Mutational analysis of a minibinder against an M15 family metallopeptidase

The target is an M15 family metallopeptidase from Pseudomonadota.

Target sequence: MTNPHARDNDLSLLHPVVRNAVIRIEKALNDEGIPFKVFEAFRFPERQADLYAKGRTKPDTKIVTYAKPWSSYHQYGLAVDFVLFENGKWSWGDSTPEKKKWWKRMHELGKKNGLSPLDFEAPHLQISGTSSNALSQGHYPSDGDDFWAEHLAAVIAGWSGSPTAPPDPGVSSRPPIVA

Starting binder: QLFTPEKLQKIADLMDKFNVDFQQDGPAEFYNGDGTLTPEKSKAMRKYLDEIMAKSSNPEFKKELEAILDAQ

Predicted structure:
Amino acid sequence: MTNPHARDNDLSLLHPVVRNAVIRIEKALNDEGIPFKVFEAFRFPERQADLYAKGRTKPDTKIVTYAKPWSSYHQYGLAVDFVLFENGKWSWGDSTPEKKKWWKRMHELGKKNGLSPLDFEAPHLQISGTSSNALSQGHYPSDGDDFWAEHLAAVIAGWSGSPTAPPDPGVSSRPPIVA
Amino acid sequence: QLFTPEKLQKIADLMDKFNVDFQQDGPAEFYNGDGTLTPEKSKAMRKYLDEIMAKSSNPEFKKELEAILDAQ
Repeated sequence: MTNPHARDNDLSLLHPVVRNAVIRIEKALNDEGIPFKVFEAFRFPERQADLYAKGRTKPDTKIVTYAKPWSSYHQYGLAVDFVLFENGKWSWGDSTPEKKKWWKRMHELGKKNGLSPLDFEAPHLQISGTSSNALSQGHYPSDGDDFWAEHLAAVIAGWSGSPTAPPDPGVSSRPPIVA
Repeated sequence: QLFTPEKLQKIADLMDKFNVDFQQDGPAEFYNGDGTLTPEKSKAMRKYLDEIMAKSSNPEFKKELEAILDAQ
């Protein structure tokens, strides 16, 4: 039972190209003793709306994003956030030379495995080869699997807010079955 | 100067209008208590916007973004 308002780090909800890359990146980080963990993977448009409302319509909150629902690769299972996890606590800290090297190394591992970091958003890694324009038109990356496509279609069908959801992923977003 | 919430909202709306990739989620410490970016994050944001503009072949998008950036 998925809560569309909760932060979710379940890698199974990701497009398989991204999921497999994240698994390799996690392994490499663990092997090198760098304490990154996946903080967020798939993000429902409902959760994006909650975040967008902070500092705007929610009392006693601060602005945390300028992205509306469907503006983030997270809504498509095409991005992941890695954050340091030390002593039971999440940390975005980068003030020491060691931590600066850790963040740089995570980004290098992302690129090595086909995921692009964003300089402004240090935790964020996203699939290459697509764009917000393509996603808004329902032109999703190839090599998806049935689970990713069915989950995204269900997320789209469940959305009743603004802006209007993009079109469902079609069979063309799935690899052809070779008999 | 610093990016105000109004300027950041105009930028985000422009990116949506032209379907430009613009990721701007971040933890609350990227922002001052009033929603403006810290000075260090303002420099990073300006560099990011310059890169987006340099990659675009759409003169109308560039013109509108420059107008937002040049406004007070």

Binding was never measured, and all structures and outcomes described here are computed predictions.

The first round introduces L8→F and V20→A into the binder. L8, in the first helix, packs against target Y66, while loop residue V20 grazes target S132. The variant's predicted affinity trails that of the parent sequence, which is retained. No reliable pose emerges, so neither mutation can be singled out.

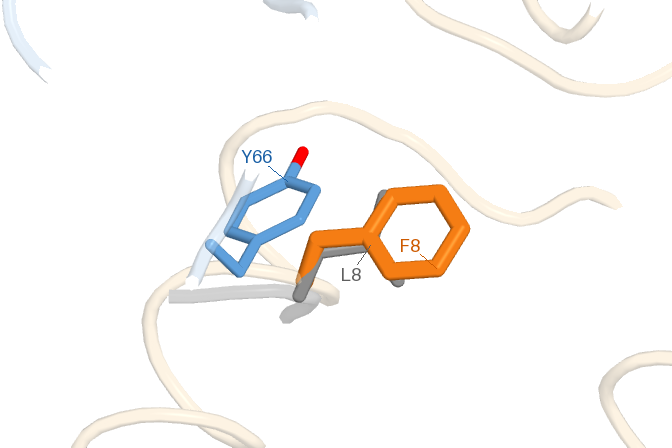
L8→F beside target Y66, with the old side chain in gray, the new one in orange and target residues in blue. These views use one predicted model apiece and draw its polar contacts as dashes; the text goes by what most predictions agree on, which may be fewer bonds.

Round two combines D13→P and L37→H. Helical D13 has no steady partner, and loop residue L37 rests on target F120. If both are introduced, binding is expected to suffer, and the pair is dropped. The model cannot place this binder confidently; proline may disrupt the helix, or histidine may suit the phenyl ring less well than leucine.

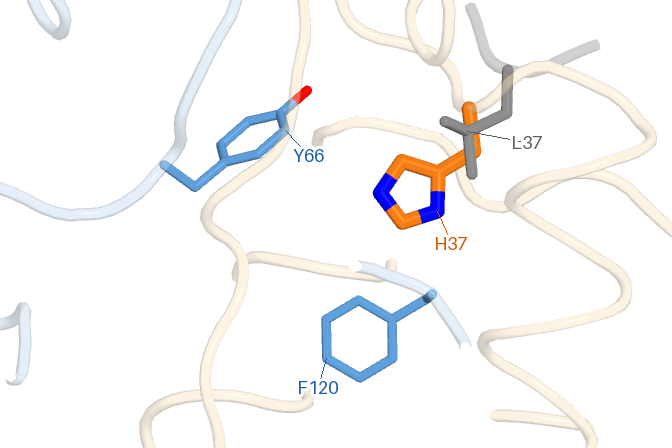
L37→H with target Y66 and F120.

Round three makes the loop mutations Q24→F and A28→H. Q24 packs on target Y66 and hydrogen-bonds with Y66 and E121, whereas A28 brushes target V64. The pair presumably makes the binder superior to the parent sequence, and is carried forward. F24 packs on both Y66 and F120 of the target, its backbone bonding to T65 and Y66, while H28 remains peripheral. A ring plausibly suits this aromatic site, although its effect is not isolated here.

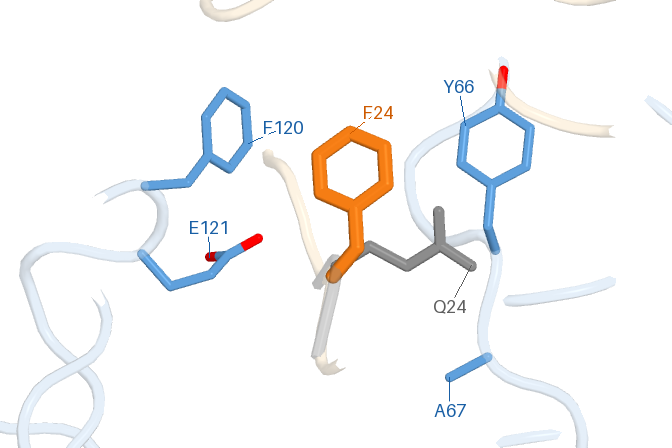
Q24→F among target Y66, A67, F120 and E121.

Round four introduces D16→E, F24→N and N32→D. D16, in the first helix, lacks a steady contact, F24 lies against target Y66 and F120, and N32 skims target K62. This binder outperforms the parent sequence in modelled binding and replaces it. In a shifted pose, E16 forms a salt bridge with target K68, perhaps through its longer reach. N24 keeps the packing but loses its backbone bonds, and D32 has no steady partner.

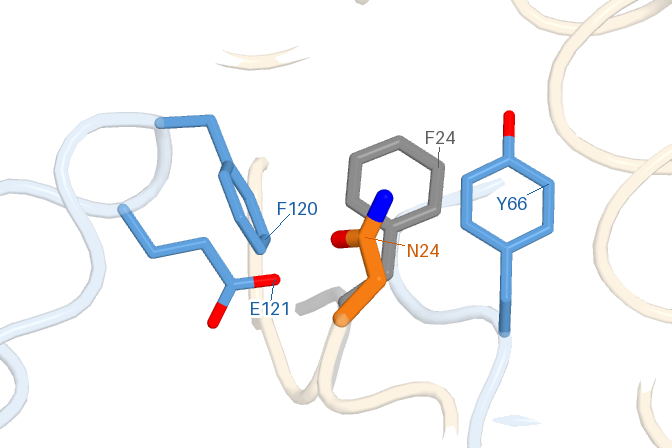
F24→N with target Y66, F120 and E121.

Round five tests E29→D, at a loop residue that pairs with target K54 and packs on V64. The predicted verdict is neutral for binding, so E29 stays. The shorter aspartate holds neither contact, suggesting that they add little or that adjustments elsewhere compensate.

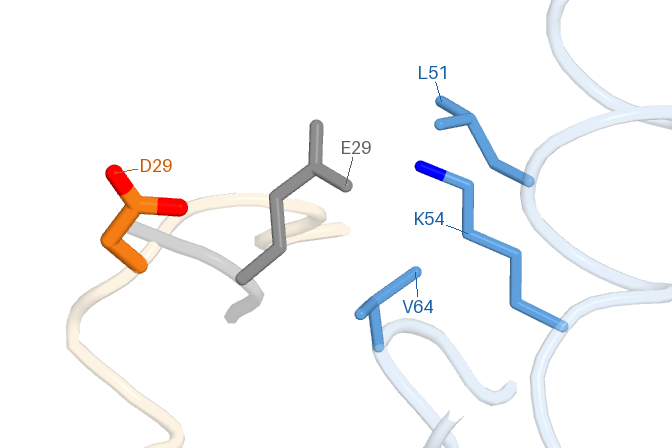
E29→D near target L51, K54 and V64.

In round six, Q23→I replaces a loop residue that packs on target Y73 and L118 and hydrogen-bonds to S132. The computed affinity about equals that of the parent sequence, which stands. Isoleucine keeps the packing and trades the hydrogen bond for contact with target Q126, so a polar side chain seems unnecessary here.

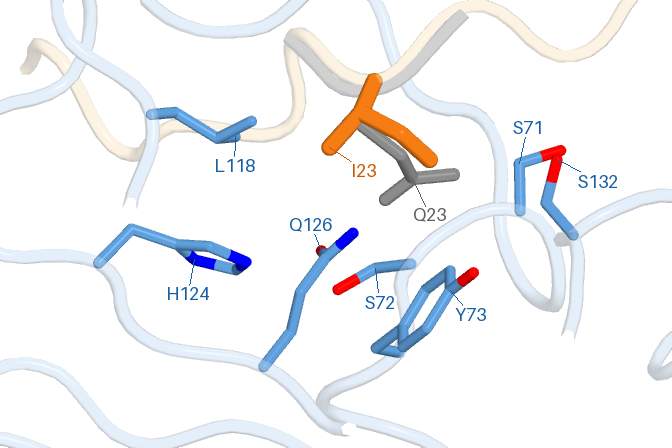
Q23→I with target Y73, L118, Q126 and S132.

Round seven applies N24→F alone, where asparagine packs on target Y66 and F120. With this mutation, binding is expected to improve, and it is adopted. F24 restores the backbone bond with Y66 and also packs on target E121. Its broad ring probably fills the aromatic site better, implying that the gain in round four came from the other mutations.

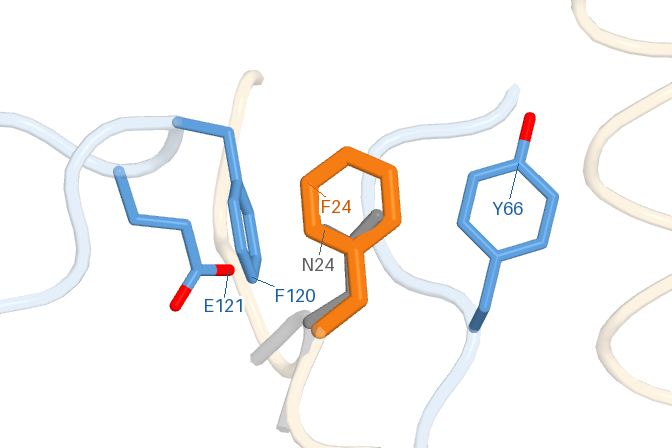
N24→F against target Y66, F120 and E121.

Round eight pairs F24→L with D32→I. F24 touches target Y66, F120 and E121, while D32 barely reaches target K62. The resulting binder is predicted to be far inferior to the parent sequence and is discarded. The pose moves, L24 keeps both aromatic contacts but loses E121, and I32 finds no steady partner. Leucine may be a poor substitute for the ring, though removing the charge at 32 could also matter.

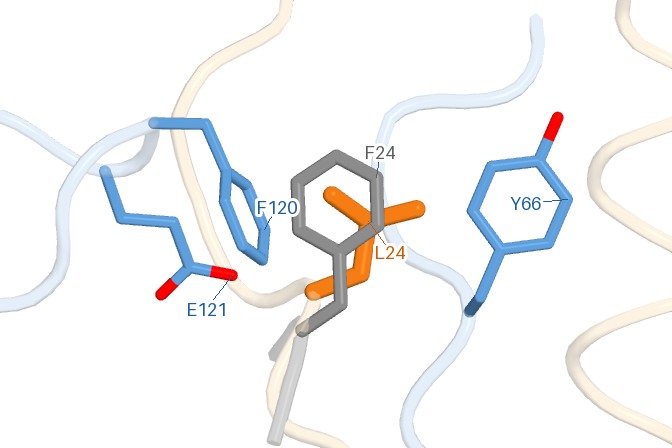
F24→L with target Y66, F120 and E121.

Round nine brings Q23→E, G26→L and F30→M into the loop. Q23 contacts target Y73 and Q126, the G26 backbone bonds to target R43 and E121, and F30 packs on target F39 and W92. This variant roughly matches the parent sequence in modelled binding and is not kept. E23 hydrogen-bonds to target S72 and Y73, L26 packs and pairs backbones with target V64, and M30 disengages. Gains and losses may cancel.

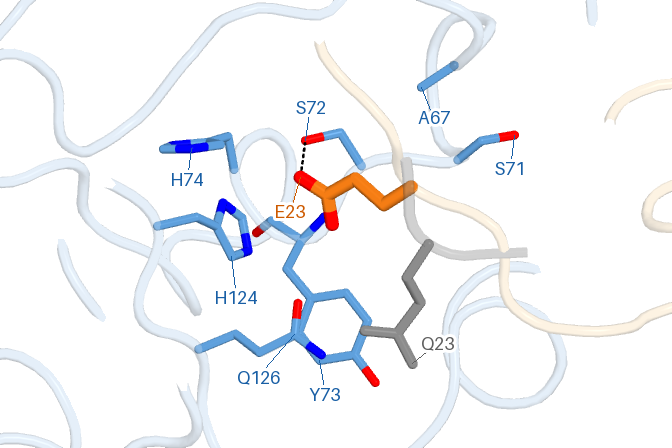
Q23→E with target S72, Y73 and Q126.

Round ten combines D25→S and G33→S. D25 hydrogen-bonds to target T65, S72 and E121, despite sharing the charge of E121, and the G33 backbone bonds to target K62. The prediction is strongly destabilizing for binding, so both are rejected. In an altered pose, S25 contacts only target V64 and T65, and S33 loses the K62 bond. Serine may be too short for the polar network at 25, or the loop may need glycine's flexibility at 33.

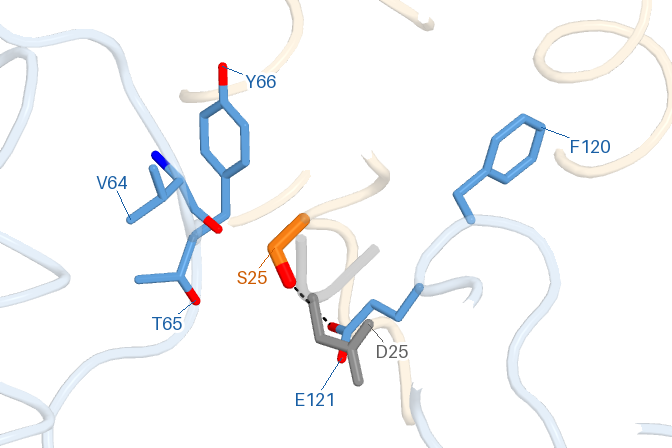
D25→S near target V64, T65 and E121, with the old binder laid onto the new pose.

Round eleven tests N19→Y and F24→M. The backbone of loop residue N19 bonds to target N133, and F24 occupies its site by target Y66, F120 and E121. Predicted affinity falls below that of the parent sequence, which remains. Y19 merely packs on N133, while M24 loses the Y66 backbone bond and the E121 contact. This fits a preference for phenylalanine at 24, without excluding a cost from Y19.

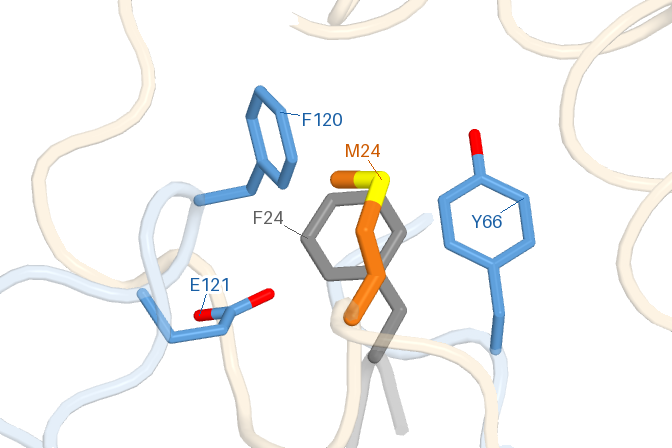
F24→M with target Y66, F120 and E121.

Round twelve introduces E6→A, Q23→G, G26→V and E29→K. Helical E6 has no steady contact; on the target, Q23 engages Y73 and Q126, G26 bonds to R43 and E121, and E29 contacts K54 and V64. Together they are expected to improve binding, and all four are carried forward. The pose shifts: V26 pairs backbones with target V64 and packs on V64 and Y66, K29 lies on target W92, and G23 and A6 make little or no contact. Hydrophobic packing at 26 and a lysine against an aromatic ring are plausible contributors, but neither is isolated.

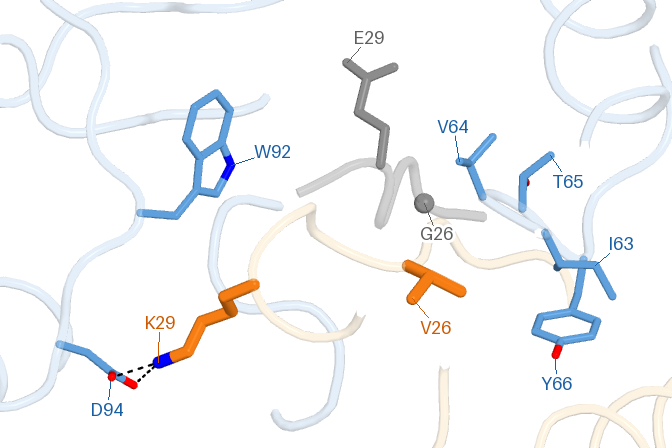
G26→V and E29→K with target V64, Y66 and W92, the old binder laid onto the new pose.

Round thirteen makes L8→A and F22→K. L8 packs on target Y66, which loop residue F22 only grazes. These presumably leave the binder much weaker than the parent sequence, and are set aside. No dependable pose is obtained. Both remove hydrophobic bulk, which might support the binder's own fold as well as the interface.

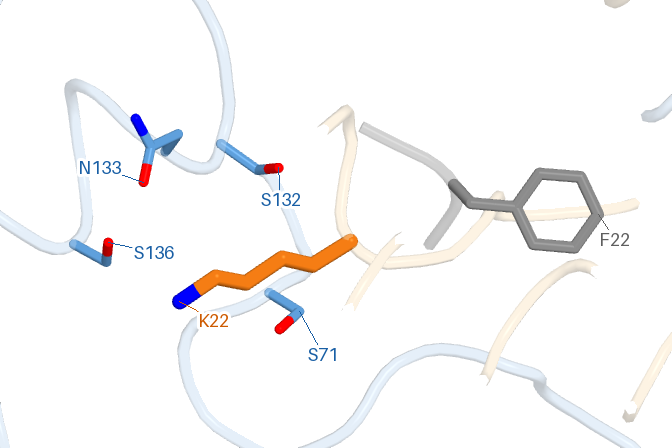
F22→K near target S71, S132 and N133, with the variant laid onto the earlier design's pose.

Round fourteen couples L8→I with K41→R. L8 touches target Y66, and K41, in the second helix, packs on target F120 and bonds to the D119 backbone. This binder greatly underperforms the parent sequence in modelled binding and is dropped. I8 still meets Y66, but R41 leaves both partners for a salt bridge with target D94. That bridge may be a poor exchange, though isoleucine could share the cost.

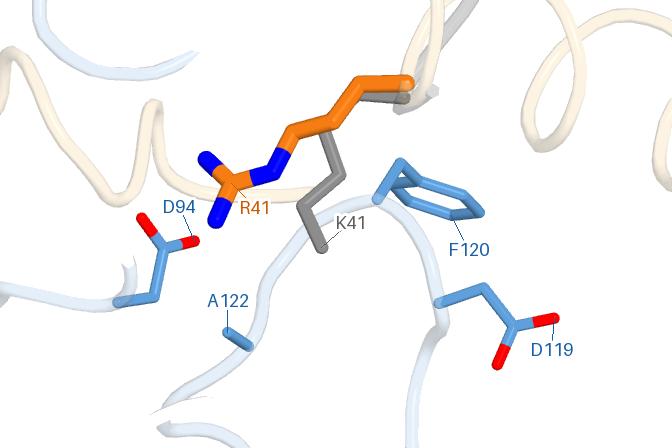
K41→R with target D94, D119 and F120.

Round fifteen comprises L8→Q, D21→M and F30→Y. L8 packs on target Y66, loop residue D21 hydrogen-bonds to target S132 and N133, and F30 now has no steady partner. The computed effect on binding is strongly destabilizing, and the parent sequence stands. Q8 retains Y66 and Y30 stays unengaged. M21 packs on target S71, Y73, S132 and L135 but keeps only a backbone bond to S132, so packing may not replace the aspartate's polar anchoring.

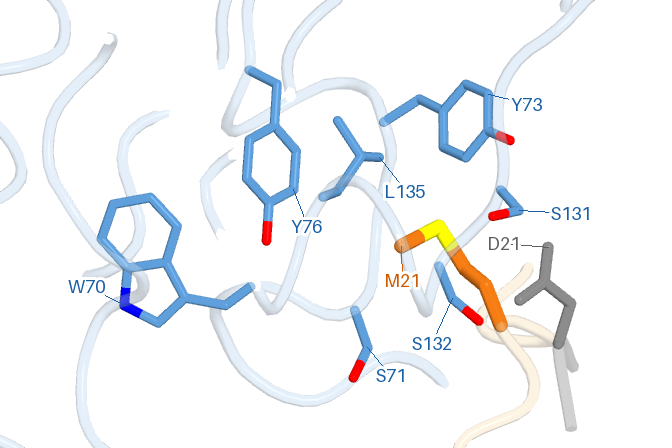
D21→M among target S71, Y73, S132 and L135.

Round sixteen introduces D21→L, G23→W and M45→W. D21 bonds to target S132 and N133, G23 lies lightly by target Y66, A67 and S71, and M45, in the second helix, packs on target F120. Predicted affinity lags far behind that of the parent sequence, and none is kept. With no trustworthy pose, lost hydrogen bonds and crowding by tryptophan remain conjectures.

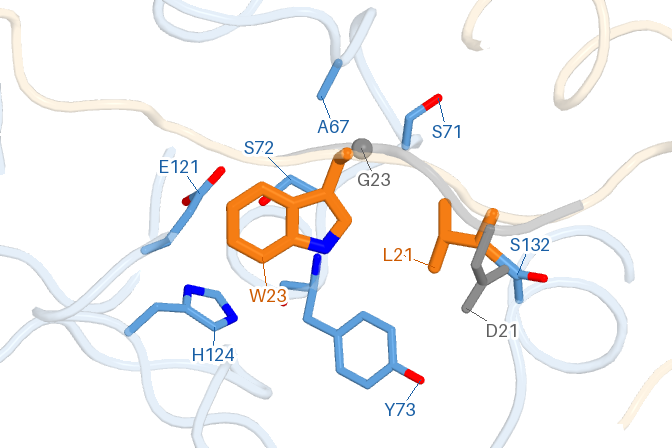
D21→L and G23→W near target A67, S71, Y73 and S132.

Round seventeen tests Y48→L, at a second-helix residue that packs on target F120. Binding is expected to be impaired, so tyrosine stays. Leucine still touches F120, but binder A44 loses target D119 and binder D21 loses a bond to target S132. The larger aromatic side chain probably seats the helix better.

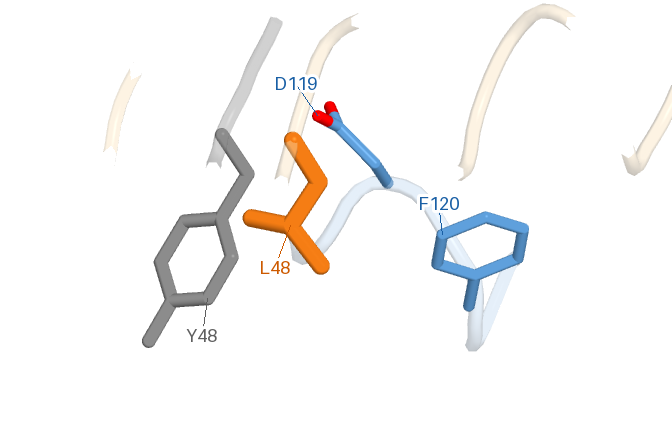
Y48→L beside target D119 and F120.

Round eighteen makes V26→G and K29→Q. V26 contacts target V64 and Y66, and K29 rests on target W92. The pair presumably makes the binder inferior to the parent sequence, and is rejected. The pose shifts, G26 bonds only to target E121, Q29 barely reaches target V64, and binder D25 loses its salt bridge with target R43. This supports a joint contribution from V26 and K29 without separating them.

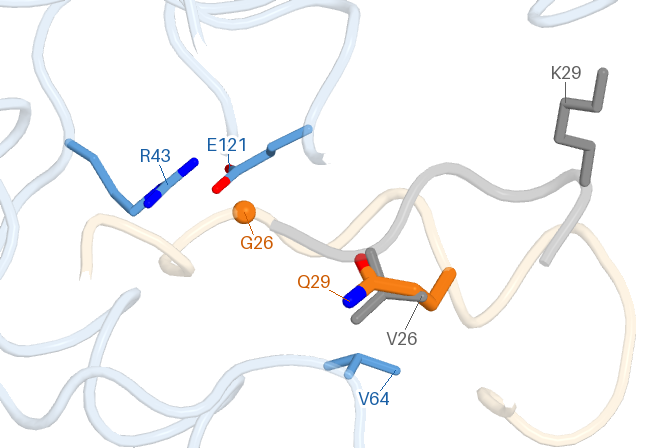
V26→G and K29→Q with target R43, V64 and E121, the old binder laid onto the new pose.

The best design is that of round twelve, predicted with a confident interface to bind far better than the starting binder. It carries E6→A, D16→E, Q23→G, Q24→F, G26→V, A28→H, E29→K and N32→D.

Final binder: QLFTPAKLQKIADLMEKFNVDFGFDVPHKFYDGDGTLTPEKSKAMRKYLDEIMAKSSNPEFKKELEAILDAQ

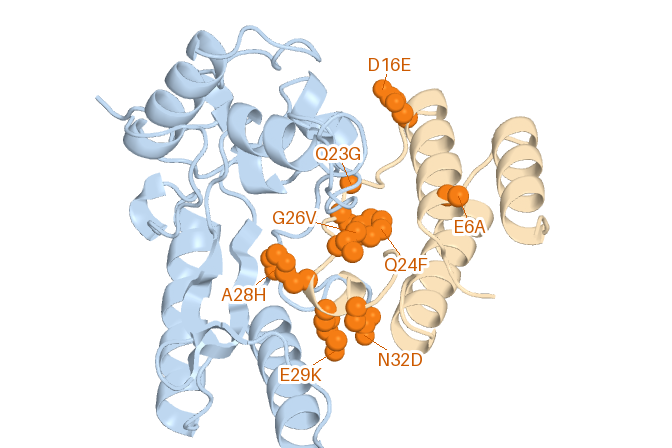
The final complex, with the target in pale blue, the binder in pale orange and side chains that differ from the start as orange spheres.

The predictions favor a binder that covers target Y66 and F120. Phenylalanine at binder position 24 meets both, and tyrosine at 48 meets F120; these two preferences rest on single mutations. On evidence from combined mutations, the model also favors leucine at 8 against target Y66, valine at 26 along target V64, and lysine at 29 and 41 against target W92 and F120, respectively. Acidic side chains supply polar anchors: binder E16 to target K68, D21 to target S132 and N133, and D25 to target R43 and T65. Position 23 tolerates several residues. The predictions argue against giving up the rings at 24 and 48 and, less certainly, against replacing L8, placing hydrophobic residues at 21, putting serine at 25 and 33, or using arginine at 41.